# A minibinder on the strand edge of a bacterial transcriptional regulator

The target is a transcriptional regulatory protein from Gammaproteobacteria, possibly a single domain of it. Its site is an exposed strand flanked by helices and a loop.

Target sequence: MTAPLTLLIVEDETPLAEMHAEYIRHIPGFSQILLAGNLAQARMMIERFKPGLILLDNYLPDGRGINLLHELVQAHYPGDVVFTTAASDMETVSEAVRCGVFDYLIKPIAYERLGQTLTRFRQRKHMLESIDSASQKQIDEMFNAYARGEPKDELPTGIDPLTLNACENCLKSLVCNIRQKRWRRH

Starting binder: DEFDSFDEAIDKVEEELEEYEDEKEGEIEFTYYAKIDGKKNKVSAQKKYDPENDYYYITIKIEEVKQ

Computed backbone of the complex, before any changes:
Amino acid sequence: MTAPLTLLIVEDETPLAEMHAEYIRHIPGFSQILLAGNLAQARMMIERFKPGLILLDNYLPDGRGINLLHELVQAHYPGDVVFTTAASDMETVSEAVRCGVFDYLIKPIAYERLGQTLTRFRQRKHMLESIDSASQKQIDEMFNAYARGEPKDELPTGIDPLTLNACENCLKSLVCNIRQKRWRRH
Amino acid sequence: DEFDSFDEAIDKVEEELEEYEDEKEGEIEFTYYAKIDGKKNKVSAQKKYDPENDYYYITIKIEEVKQ
């Protein structure tokens, strides 16, 4: 059973935002969809609902979505962002990649491509829930690799590239969480 | 109804959405208003049953009311 997720769509063209929402309803697991037409509304939705995924347009009436992305990164927001824009802008793409967005989509958004993004996001969430609840062994292996201090940074063999990407994101999250505990105790 | 804040409007929306359980096929929509930074905003919510997955989708939208 997939855990339900809250998704926030930040898009100033209301009919387009509603089209995105209608498409997303056909993908299992997104039981609550929030629509915000500007950054101020998006910030209120984020504070109130803590959406697990945000579909964020860059050009909004009250500013640029990339600035909200930086705010979320600085705040260590646990949700993920899929960034969208009307045009390829290598400066914005580079910044979004550095911020660790889950995906980047060029408008007009092809719904098959959006569906692929959302499916990968759901699979990653399912994997992370499995690791947290069912696999002390996997957690121990991640800590063993970290604690060894060996020059090779190998993960267990047999991990395919898609699973490896999920493990890297999971490991990054776990390491940040562990470091935060150590910081507080220092 | 016009609430004094976004959070109060959302509290009411969520209360109504919870009470509206186990209704028939179709959808239901609630609309409320909130004063945010001195401006009137429309807060609307829709609940729709998905028969393929046997659960409800909730959509919540906020829009500034233009004069």

The binder's third strand pairs with target S31 to L35, and its helix lies against target M44, M45, R48 and F49. No binder here was made or tested; all structures and outcomes are computed.

## The helix and the paired strand

The first step is F6V+D7Q+D50Q+Y55V. Binder F6 rests on target M44, M45 and R48, and D7 forms a salt bridge with R48. Binder D50 grazes target R25, and Y55 the loop around target P28. The replacements leave the predicted hold looser than the starting design's. V6 reaches only target M44, the bridge disappears, positions 50 and 55 lose touch, and the pose shifts. Lost bulk and charge on the helix probably contribute.

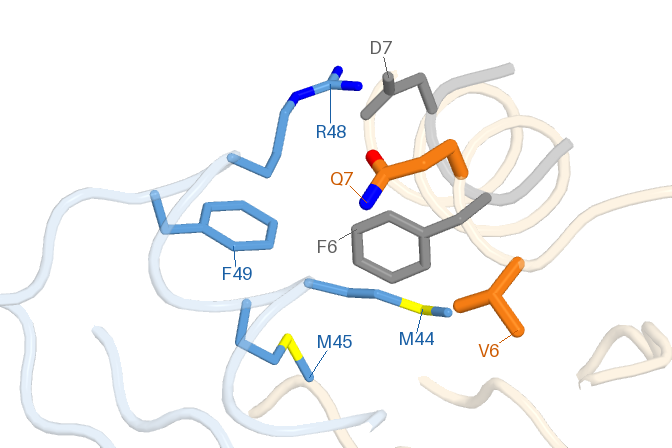
F6V and D7Q near target M44, M45, R48 and F49, with old side chains gray, new ones orange and target residues blue. In every panel, a dashed line is a polar contact in that particular model; only those that persist from model to model count as bonds in the text.

Next comes K48F+K61R. Binder K48 has no steady partner, while K61 pairs with target E18 and lies on L35. The binder is expected to bind about as tightly, so the starting design stays. The pose moves and F48 merely brushes target R25, but R61 keeps the salt bridge, suggesting that either positive side chain serves.

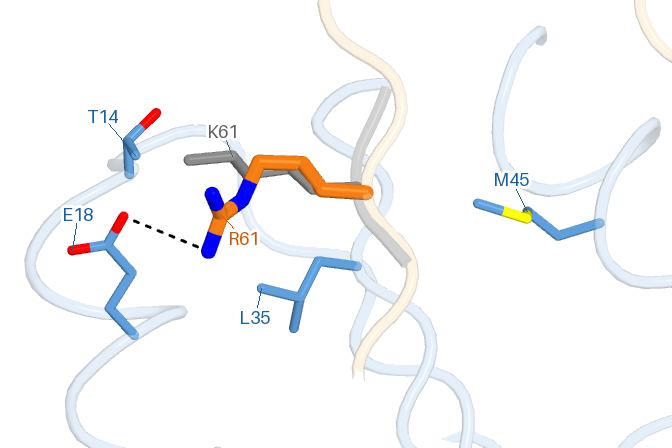
K61R near target T14, E18, L35 and M45.

F6L+E14S replaces the binder's ring on target M44, M45 and R48 and another salt bridge to R48. With it installed, the binder is predicted to prove inferior. L6 touches only target M44, S14 cannot pair by charge, and binder D7 loses target R48 as the pose shifts. The helix seems to need its ring, its acids or both.

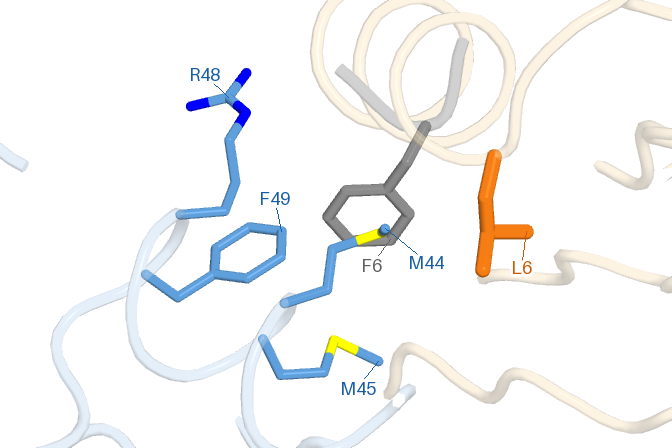
F6L near target M44, M45, R48 and F49.

I36V+T59I alters binder residues lying on target M44 and L35, respectively. The modelled hold is tighter, and this design becomes the running best. Both positions keep their partners in a shifted pose. Isoleucine plausibly suits the nonpolar target L35 better than threonine does, although neither replacement is tried alone.

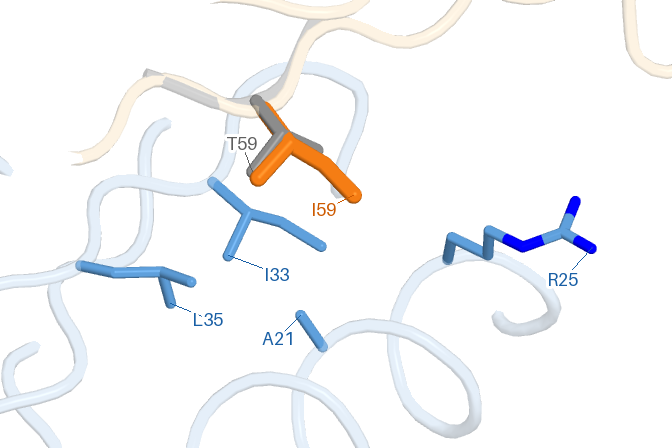
T59I near target A21, R25, I33 and L35.

F6H+N53I changes the ring on target M44, M45 and R48, along with a binder loop residue that skims target H26 and P28. The binder is expected to bind far less tightly. H6 retains only target M44, which binder V36 loses, and I53 barely reaches target P28. A smaller, more polar ring probably covers the methionines poorly.

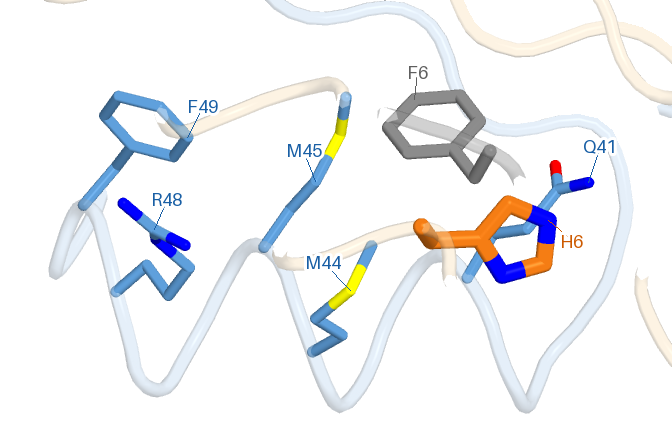
F6H near target Q41, M44, M45, R48 and F49.

## Around target R25 and its loop

In D50Y+Y57S, the outgoing aspartate grazes target R25, while the outgoing tyrosine hydrogen-bonds to R25 and lies against it and S31. The predictions make this a superior binder, and it is carried forward. Y50 settles on target H26, S57 keeps a hydrogen bond to target R25, and binder Q46, K48 and I59 now also engage that arginine. The small serine may make room for them.

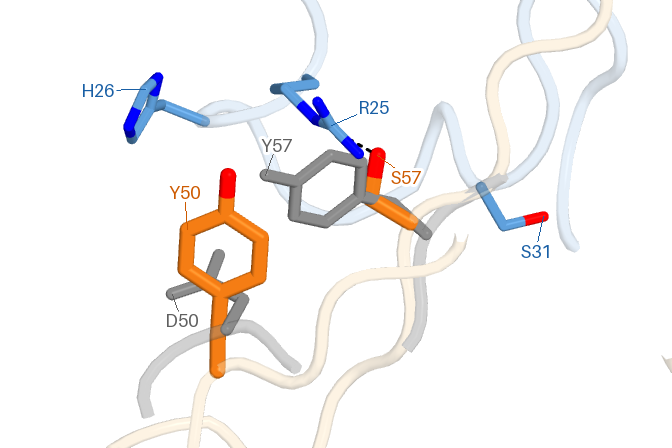
Y57S and D50Y near target R25, H26 and S31.

E21K+F30P+Q46E+S57Y replaces two binder residues without steady contacts, E21 and F30, and two that hydrogen-bond to target R25. It leaves the computed hold looser than the running best's. E46 loses the arginine, Y57 lies across target R25, S31 and I33, and binder F6 slips off target M45 and R48. The proline could also disturb the binder's first strand, so the cause is unresolved.

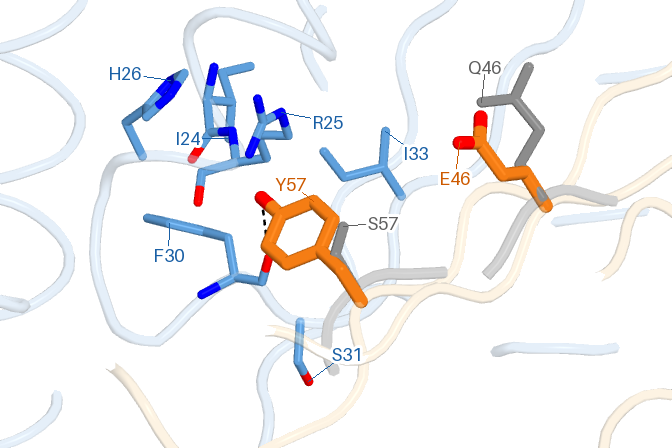
S57Y and Q46E near target I24, R25, H26, F30, S31 and I33.

The following step is E21K+K48Y+N53E+Y55R. Binder E21 is off the interface, K48 lies on target R25, N53 skims target P28, and Y55 hydrogen-bonds to the backbone of target I27 and F30. Tighter binding is expected, making this the running best. Y48 rests on target R25, R55 bonds to the backbone of target R25 and H26, and binder Y50 gains a backbone bond to R25, though binder Q46 and S57 lose their hydrogen bonds. Arginine suits exposed carbonyls, and tyrosine can stack on arginine, but no single replacement can take the credit.

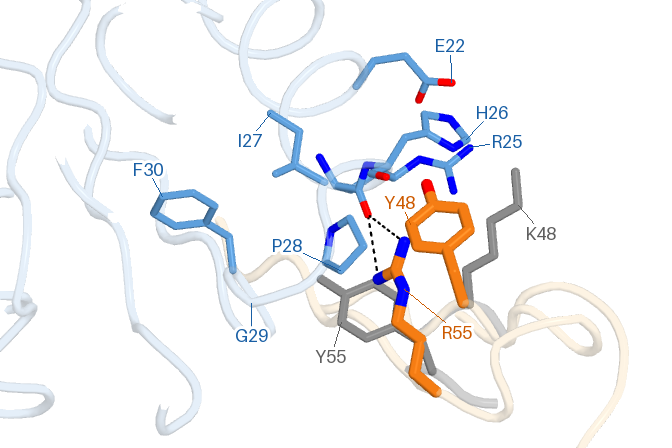
Y55R and K48Y near target E22 and R25 through F30.

## Along the strand edge

E53I+I59W replaces a glutamate skimming target P28 and an isoleucine seated on target I33 and L35. This binder is predicted to be inferior. I53 loses contact, while W59 spreads onto target E18, A21, E22 and R25. Binder Y50 and R55 lose their bonds to the target R25 backbone, so the large ring may displace its neighbors.

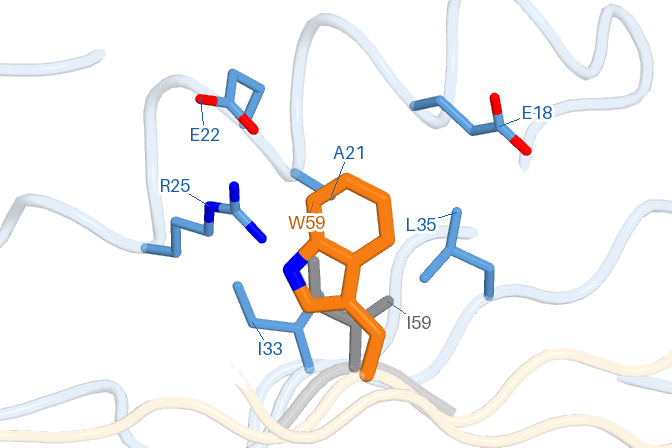
I59W near target E18, A21, E22, R25, I33 and L35.

I58L+E63T concerns a binder residue backbone-paired with target S31 and I33, and another barely reaching target T14 and Q41. The predicted hold stays about as it was, and neither replacement is kept. L58 preserves the pairing and adds contact with target Q32, while T63 remains peripheral. Backbone bonds probably matter more here than side-chain shape.

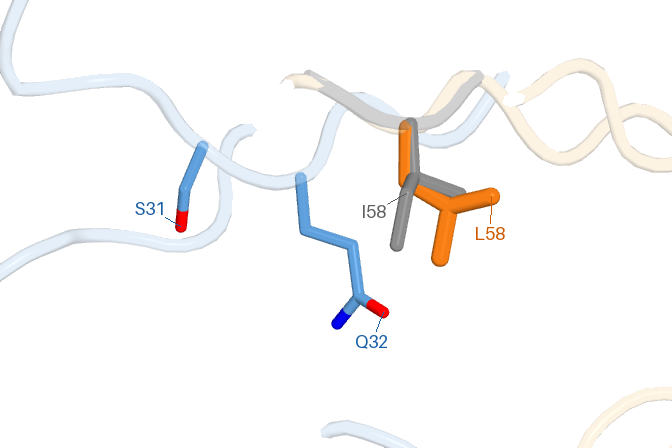
I58L near target S31 and Q32.

K61R+E64N revisits the salt bridge to target E18 and changes a glutamate grazing target Q41. The binder is expected to bind about as tightly, so the running best stands. R61 again keeps the bridge, and N64 hydrogen-bonds to target Q41, a bond that may gain little in competition with water.

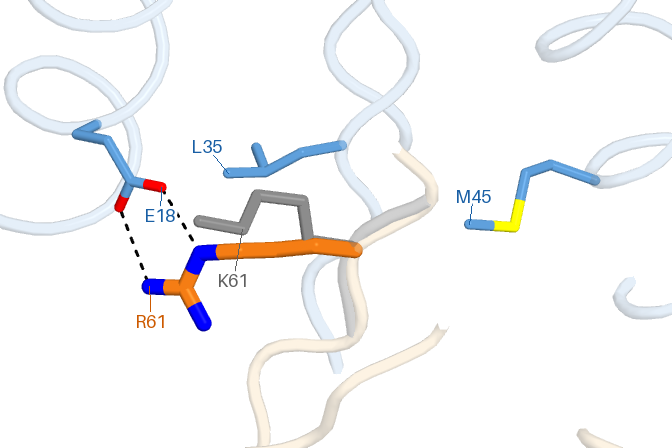
K61R near target E18, L35 and M45, with the old binder laid onto the new pose.

## The loop and helix contacts

Y48K+E53N+R55Y+S57Y restores four starting residues. Those leaving touch target R25 to P28, with S57 only grazing target R25, F30 and S31. The modelled binder proves inferior. K48 and N53 lose contact, Y55 bonds to the backbone of target F30 and S31, and Y57 takes over the backbone bond to target R25 from binder Y50. This arrangement seems to fit the loop less well.

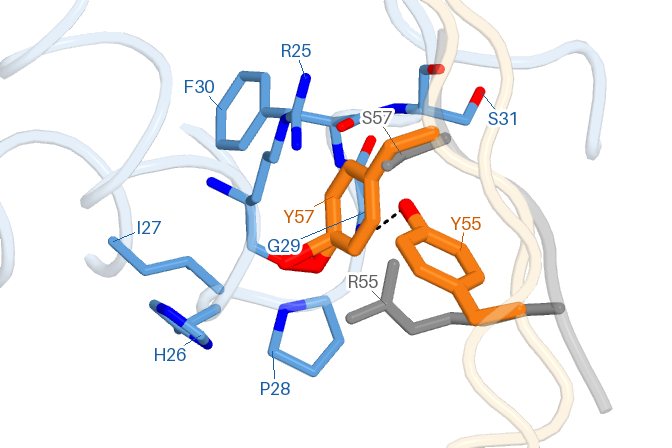
R55Y and S57Y near target R25 through S31.

In I10V+Y50F+R55E+Y56N, binder I10 starts on target R48 and F49, Y50 and R55 bond to the target R25 backbone, and Y56 brushes target S31. The computed hold is about unchanged, and the step is not kept. V10 retains its partners, F50 lies on target R25 and H26, and E55 disengages. Binder Q46 and S57 regain hydrogen bonds to target R25, perhaps compensating.

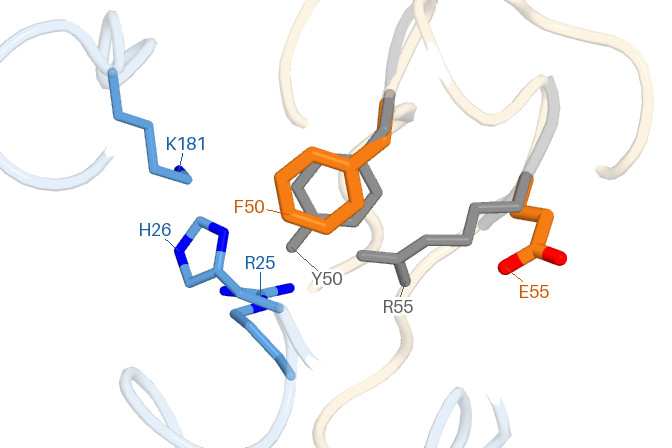
Y50F and R55E near target R25, H26 and K181, with the old binder laid onto the new pose.

K21E+S57Y changes a lysine without target contacts and the serine grazing target R25, F30 and S31. The binder is expected to bind far less tightly. Y57 presses on target I24, R25 and I33, binder F6 loses target M45 and R48, and binder E63 nears the like-charged target E18. The ring may lever the binder out of position, though an indirect charge effect from position 21 remains possible.

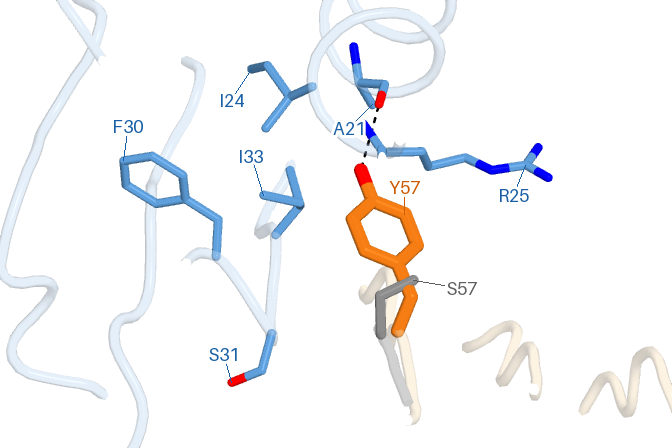
S57Y near target A21, I24, R25, F30, S31 and I33.

D11E+N41Y+V43I+S57Y replaces the binder's D11, bridged to target R48; N41, skimming target Q41; V43, without a partner; and the same serine. The result is predicted to be an inferior binder. Y41 reaches target M44 and Y57 covers target R25, F30 and S31, but E11 loses the bridge and binder F6 leaves target M45. A loosened helix may outweigh the added contacts.

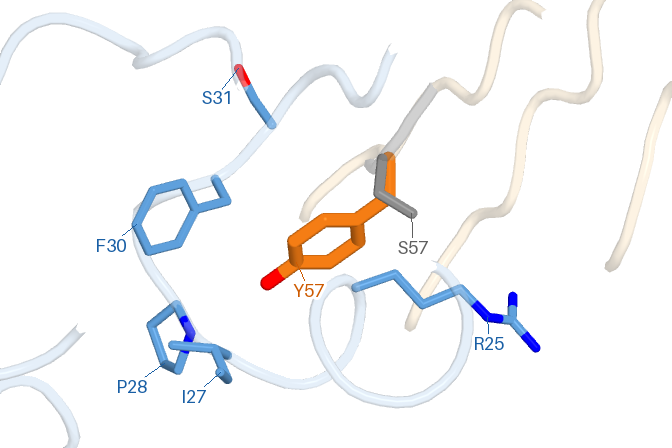
S57Y near target R25, I27, P28, F30 and S31, with the old binder laid onto the new pose.

## What the site wants

The best design carries E21K+I36V+K48Y+D50Y+N53E+Y55R+Y57S+T59I. It is predicted to bind far better than the start, with a confidently modelled interface.

Final binder: DEFDSFDEAIDKVEEELEEYKDEKEGEIEFTYYAKVDGKKNKVSAQKYYYPEEDRYSIIIKIEEVKQ

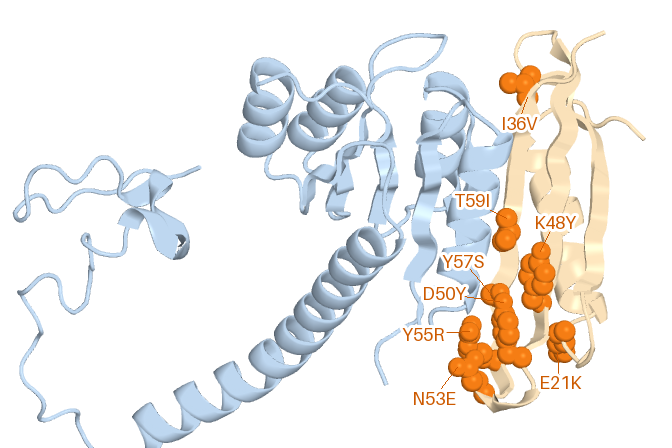
The final complex, with the target pale blue, the binder pale orange and side chains that differ from the start as orange spheres.

The predictions favor backbone pairing of binder I58, I60 and I62 with target S31, I33 and L35, with isoleucine at binder 59 and lysine or arginine at 61, facing target E18. On the binder helix, they favor F6 over the target methionines, an aliphatic residue at 10, and acidic D7, D11 and E14 around target R48. Near target R25, they favor binder Y48, Y50 and R55 with a small S57, although other hydrogen-bond arrangements can do about as well.

Designs fare worse in the predictions when they replace binder F6, break the bridges to target R48, put tryptophan at binder 59 or return tyrosine to binder 57. Each of these is tried only alongside other replacements, so the cautions are inferences.